Side-chain swaps in a nanobody designed against Arabidopsis S-protein homolog 4

The starting design is a 123-residue nanobody (VHH) modelled on a surface made mostly of loops in S-protein homolog 4 from Arabidopsis thaliana. All three of its complementarity-determining regions (CDRs) meet the target, along with part of the framework. Every structure and outcome described here reflects a computed view of the interface, and none comes from a laboratory measurement.

Target sequence: QVKPGSDLKWSTLKSVVTITNRLGDGSTLKLHCKSADDDLGLKILAPNGSWSFKFRPSIVPGVTLFFCHFTWPGQSKWFNIYDDDRDGVRMGIPCIYCIWDIGKYGPCRFSEIDDAFNICYDWNGNRRS

Starting nanobody sequence: EVQLLESGGGLVQPGGSLRLSCAASGFTFSLYYMSWVRQAPGKGPEWVSGIRSITGGTYYADSVKGRFTISRDNSKNTLYLQMNSLRAEDTAVYYCARIRSSGHLLGDGGGYRGQGTLVTVSS

In silico complex, binder last:
């Protein structure tokens, strides 16, 4: 078996993803998040409703990836809600508490530095201003 | 039923090249991040390289960047490691591995690896 070289990192570091329905038009947001090994099930969020999940990111670069399918009336969108290549501790804008507002034009992640949901992406995964 | 079978190891001179292959079966290979891990005599395992399933992103330990190239052929359920500019310190048993994507809070399990293929770099 392959053993990580950093058991202490595995045992103490937890990350939390929180997802909030900020569609803004009164629509219910359905979401379904998965990784290669885990299916987190369908969640249904009323306007401004939230859901969270906890995990320990792998220390192996690029391994941890949670992707989600978001649906609301007339819309079907995908987004990588946690991606080690974007959100991992080795990256420029990492998060341990990864707090996302899901709006019609894309997700925005909370910035503790700016005290605002200003780390925004379009539905193609490109950064928005 | 998960099986990983490494091949392609051997004896090479420093500066030489080898290409390792790993035949995978018993799971949907195309959906998984795959890795190479090596273990030198008397040392613990060292992660060498990984490759994402969907995006094709590749990742390398600093010790092998620029010299090794990981690739995969999902139609053949095969993982590859092209090793160039080999050095004596690359001598190890190389394992193909499927590493679990997240920690134990969401269902923890060990990874899978094969029996390995020996690479010896010696003049």

Residues are numbered sequentially along each chain, without an antibody numbering scheme. The binder's Tyr33, Trp47, Tyr59 and Ile99 gather around the target loop running from Val60 to Val63. Beside them, binder Arg52 forms salt bridges with target Asp83 and Asp85. CDR3 covers another acidic patch, where Arg100 pairs with target Asp38 and Ser101 hydrogen-bonds to target Ser35 and Asp37. Each round makes one swap in the template, meaning the best design so far, and is judged against it.

Round 1 swaps Arg52 to Lys in CDR2, and the calculation strongly disfavors it. Besides pairing with target Asp83 and Asp85, the arginine lies against Gly62 and hydrogen-bonds to its backbone. With lysine, the complex has no reliably predicted arrangement. Because lysine keeps the positive charge, the likely loss is the broad, flat guanidinium group, which can reach several acceptors at once.

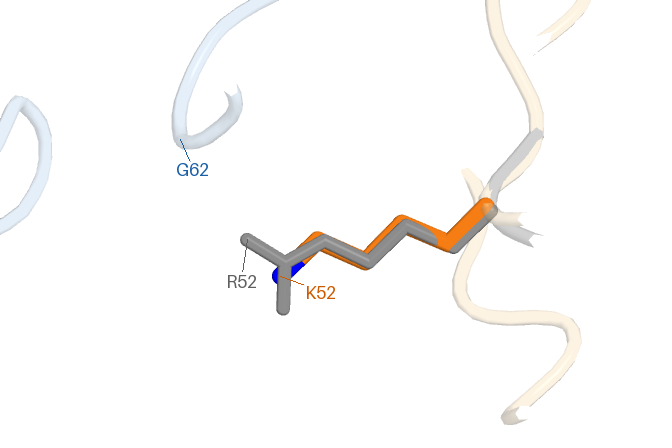
Arg52 to Lys near target Gly62, with the old binder laid onto the new pose, the old side chain in gray, the new one in orange and the target in blue. Here and below, any dashes link polar atoms that lie close in one sampled model; the discussion ignores those that don't recur across predictions.

In round 2, Gly111 to Leu in CDR3 is favored by the calculation. The glycine has no consistent contact with the target, whereas the leucine grazes Val2, Lys3, Pro4 and Leu8 near the target's N terminus. Binder Arg100 also comes to rest against target Trp10. The new side chain may add a little nonpolar contact or restrict a flexible loop, although such light contacts leave the cause uncertain. Leu111 joins the template.

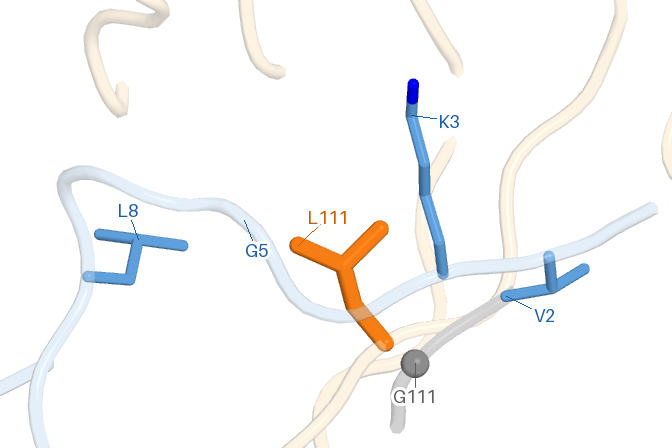
Gly111 to Leu, with target Val2, Lys3, Gly5 and Leu8.

Gly107 to Ile, also in CDR3, is disfavored in round 3. The glycine only skims target Trp10, while the isoleucine lies against target Lys3. Elsewhere, binder Glu1 gains a hydrogen bond to target Gln1, and binder Pro45 and Ile99 meet target Leu8 and Trp10, respectively. These gains do not explain the result. One possibility is that a branched side chain hinders a loop shape that glycine allows. The template keeps Gly107.

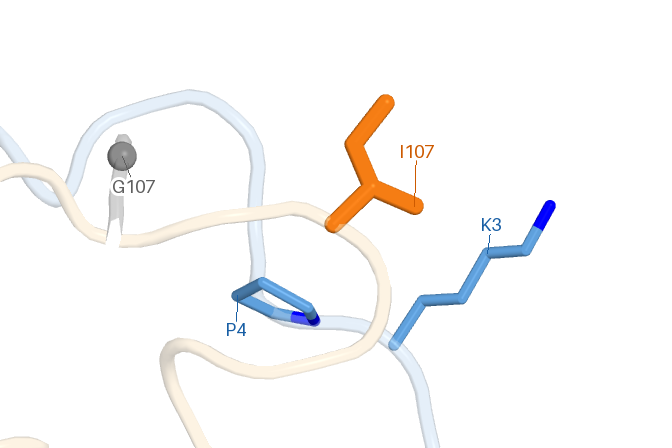
Gly107 to Ile beside target Lys3 and Pro4, with the old binder superimposed on the new pose.

Round 4 changes Ile99 to Tyr in CDR3, a swap the calculation disfavors. The isoleucine sits against target Val60 and Val63. Tyrosine keeps both and reaches Leu8, but the binder shifts. Its Tyr32 gains contact with target Asp37 and its Tyr33 with Pro61, while its Ser101 loses hydrogen bonds to target Ser35 and Thr64 and its Arg100 leaves Trp10. The larger ring seems to fit only at the expense of neighboring CDR3 contacts, and Ile99 stays.

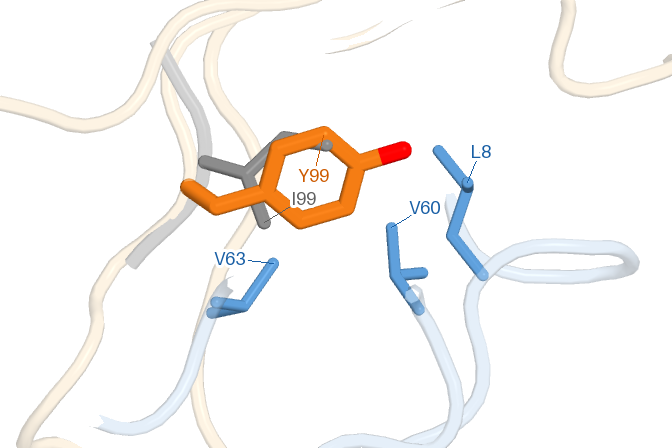
Ile99 to Tyr, with target Leu8, Val60 and Val63.

Arg100 to Gly is the swap in round 5, and it is disfavored. In the template this CDR3 arginine rests on target Trp10, whereas glycine makes only glancing contact with Trp10, Asp37 and Val63. The binder repositions, so that its Ser102 trades contact with target Phe66 for a hydrogen bond to Asp38, and its Pro45 and Ile99 reach target Leu8 and Trp10. Removing a long, positive side chain near an acidic loop plausibly costs both packing and charge complementarity. Arg100 is retained.

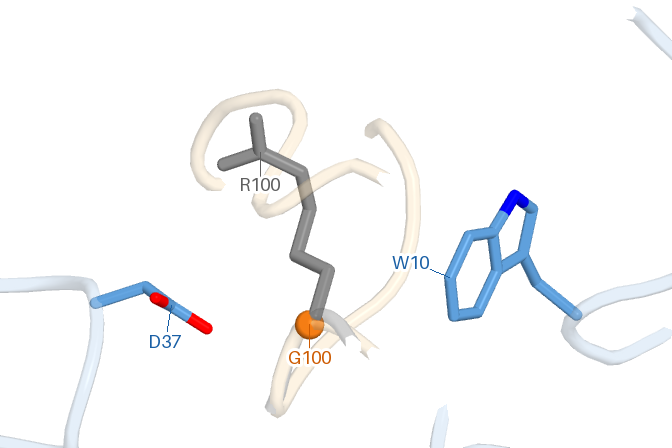
Arg100 to Gly, with target Trp10 and Asp37.

In round 6, Ser102 to Tyr in CDR3 is disfavored by the calculation. The template's serine contacts target Phe66. The tyrosine lies against Phe55, Phe66 and Asp38 and hydrogen-bonds to that aspartate. However, the pose moves, bringing the binder's framework residues Val37, Gln39 and Pro45 to the target's N terminus and separating binder Arg100 from target Trp10. The richer local contacts may not repay the displacement needed to house the ring, and the swap is dropped.

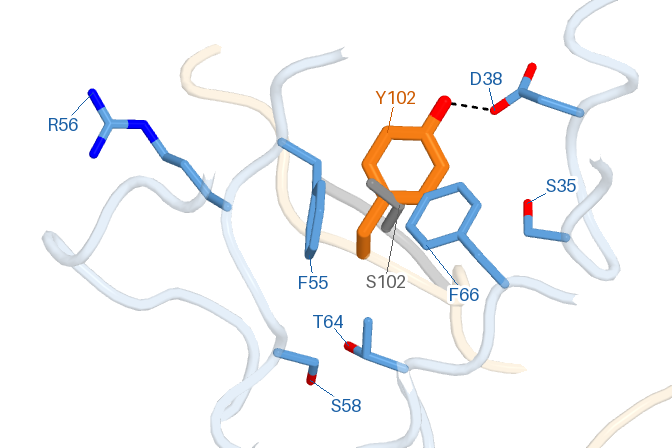
Ser102 to Tyr, with target residues including Asp38, Phe55 and Phe66.

Round 7 takes Gly103 to Val, and the calculation is essentially indifferent. This CDR3 glycine lightly brushes target Trp10 and Arg56. Valine contacts target Ser11 and makes a main-chain hydrogen bond with the backbone of Arg56. Binder Leu4, Pro45 and Trp47 pick up contacts with the target's N-terminal stretch, while binder Arg100 loses Trp10. The gains and the loss may roughly cancel, and the template keeps its glycine.

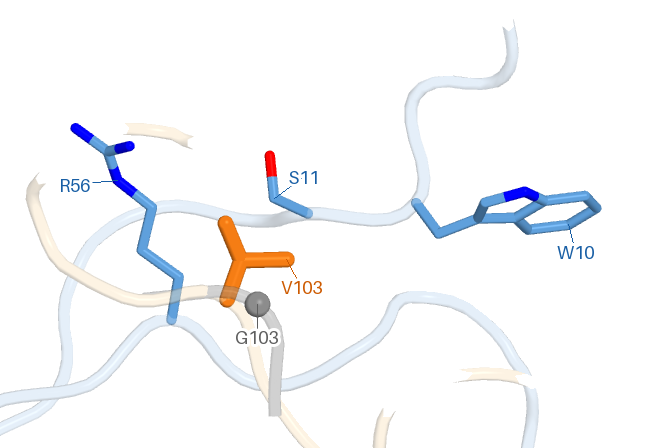
Gly103 to Val, with target Trp10, Ser11 and Arg56.

Arg52 to Ser, in round 8, is heavily disfavored. The template's arginine lies against target Gly62 and Leu65, donates a hydrogen bond to the Gly62 backbone and bridges to Asp83 and Asp85. The serine variant cannot be placed on the target with confidence. A short, neutral side chain presumably cannot span the gap between the loop backbone and the aspartates, so Arg52 remains.

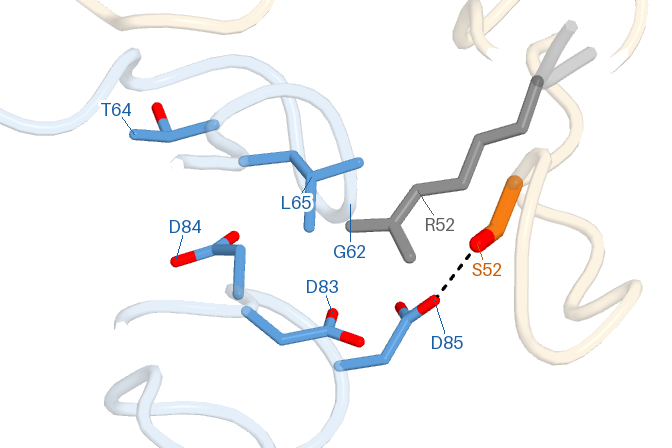
Arg52 to Ser, with target Gly62, Thr64, Leu65, Asp83, Asp84 and Asp85.

Round 9 swaps Ser102 to Val, which is slightly disfavored. Valine preserves the serine's contact with target Phe66 and adds Thr64, while binder His104 and Leu105 gain contacts with target Arg56. Nothing in these contacts accounts for the small setback. Taken with the tyrosine result, it suggests that a small polar residue suits this position better than a bulkier one. The template is unchanged.

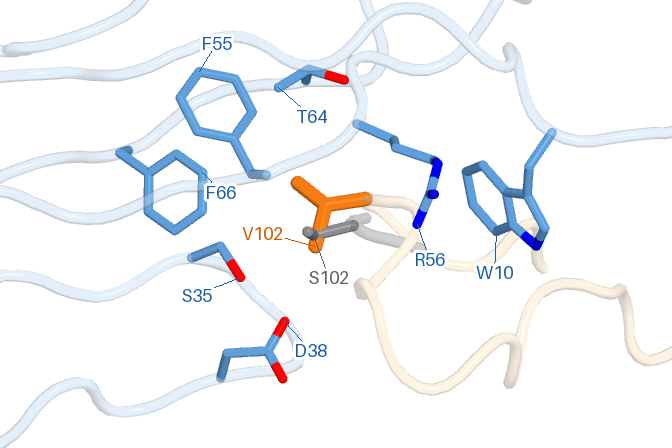
Ser102 to Val, with target residues including Asp38, Arg56, Thr64 and Phe66.

In round 10 the swap is Arg52 to Asn, and the calculation disfavors it by a wide margin. No dependable pose replaces the one in which arginine links target Gly62 and Leu65 with Asp83 and Asp85. Asparagine can donate hydrogen bonds, but it is short and uncharged. The lysine, serine and asparagine variants together imply that this site needs arginine's combination of reach, charge and hydrogen-bond geometry, and the template keeps it.

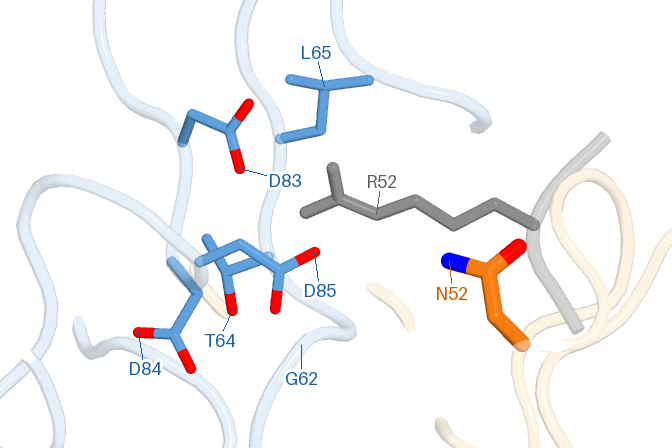
Arg52 to Asn, with target Gly62, Thr64, Leu65, Asp83, Asp84 and Asp85.

Tyr33 to His in CDR1 is strongly disfavored in round 11. The tyrosine covers target Val60, Gly62 and Val63 and hydrogen-bonds to the backbone of Pro61. With histidine, the binder's placement becomes too uncertain to describe contacts. The smaller, more polar ring probably cannot both cover this nonpolar loop and reach its backbone. Tyr33 stays.

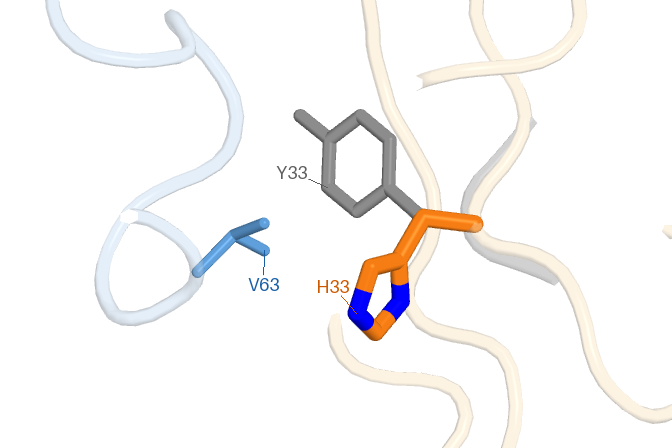
Tyr33 to His near target Val63, with the old binder laid onto the new pose.

Round 12 changes Leu105 to Glu in CDR3, and the calculation favors it. In the template the leucine lies against target Asp38, a charged partner for a nonpolar side chain. The glutamate instead lies along target Lys14 and forms a salt bridge with it. The benefit plausibly comes from exchanging a poorly matched contact for a complementary charge pair. Glu105 is carried forward with Leu111.

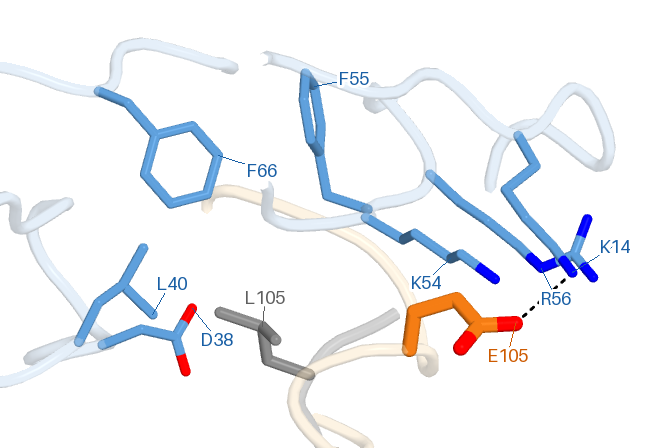
Leu105 to Glu, with target residues including Lys14, Asp38, Lys54 and Arg56.

His104 to Gly, in round 13, is neither favored nor disfavored. Both residues make only marginal contact with target Arg56. In the variant, binder Val2 and Leu4 meet the target's Val2, and binder Leu111 meets target Asp7, with no clear net effect. The histidine side chain appears to contribute little to the interface, but the swap brings no advantage and is not adopted.

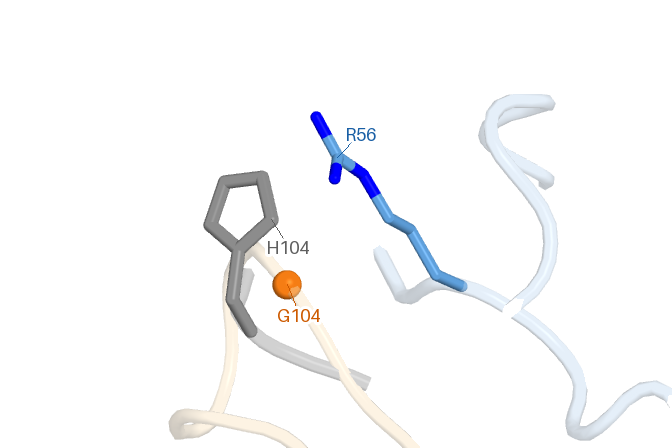
His104 to Gly, with target Arg56.

In round 14, Gly57 to Lys in CDR2 is favored by the calculation. The glycine makes no lasting contact with the target, while the lysine forms a salt bridge with target Asp85. Binder Arg52 and Tyr59 already engage that aspartate, so the added positive charge probably reinforces an existing anchor on the acidic loop. Lys57 enters the template.

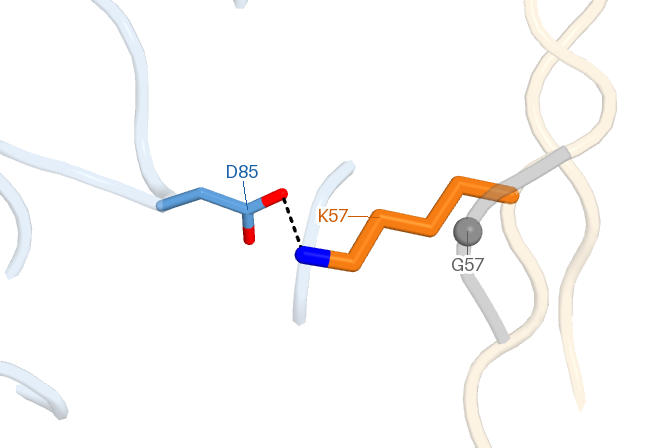
Gly57 to Lys, with target Asp85.

Round 15 applies Tyr33 to His to the template that now carries Lys57 and Glu105, and the swap is again strongly disfavored. The tyrosine still covers target Val60, Gly62 and Val63 and bonds to the Pro61 backbone, and the histidine variant again yields no trustworthy pose. The charged residues added elsewhere apparently cannot make up for this ring, which is retained.

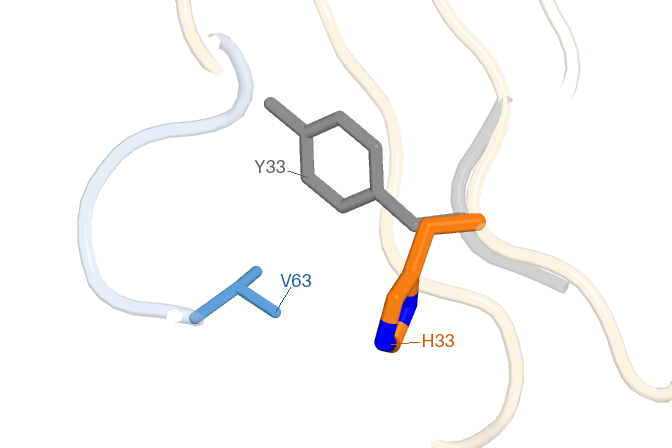
Tyr33 to His beside target Val63, with the old binder superimposed on the new pose.

The best design of the series is the template from round 14, which combines Gly57 to Lys, Leu105 to Glu and Gly111 to Leu. The calculation strongly favors it over the starting design, and its interface is predicted with confidence. Binder Lys57 pairs with target Asp85, and binder Arg98 with target Asp37. Neither Glu105 nor Leu111 is among its firm contacts, so their structural roles are less certain than that of Lys57.

Final nanobody sequence: EVQLLESGGGLVQPGGSLRLSCAASGFTFSLYYMSWVRQAPGKGPEWVSGIRSITGKTYYADSVKGRFTISRDNSKNTLYLQMNSLRAEDTAVYYCARIRSSGHELGDGGLYRGQGTLVTVSS

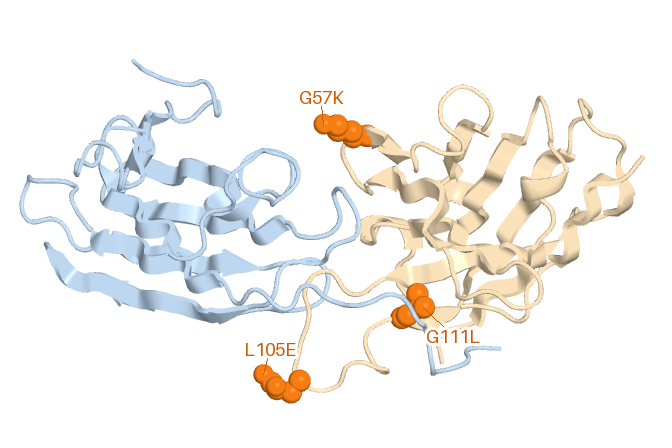
The whole final complex, with the target in pale blue, the binder in pale orange and the side chains that differ from the start as orange spheres.

Against this target, the predictions favor a binder that wraps the Val60 to Val63 loop in aromatic side chains and offers positive charge to the nearby aspartates. The most sensitive binder positions tested are 33, where tyrosine covers that loop and bonds to its backbone, and 52, where arginine links the loop to target Asp83 and Asp85. Lysine at binder position 57 adds to the same acidic site. Binder Trp47, Tyr59 and Ser101 also carry the modelled interface, although no swap tests them.

In CDR3, the predictions favor a medium-sized aliphatic residue at 99, arginine at 100, a small polar residue at 102, glutamate at 105, glycine at 107 and leucine at 111, while positions 103 and 104 tolerate the swaps tried. They argue against replacing Tyr33 or Arg52 even with similar residues, removing the side chain at 100, or adding bulk at 99, 102 or 107, where extra contacts do not yield a better predicted interface.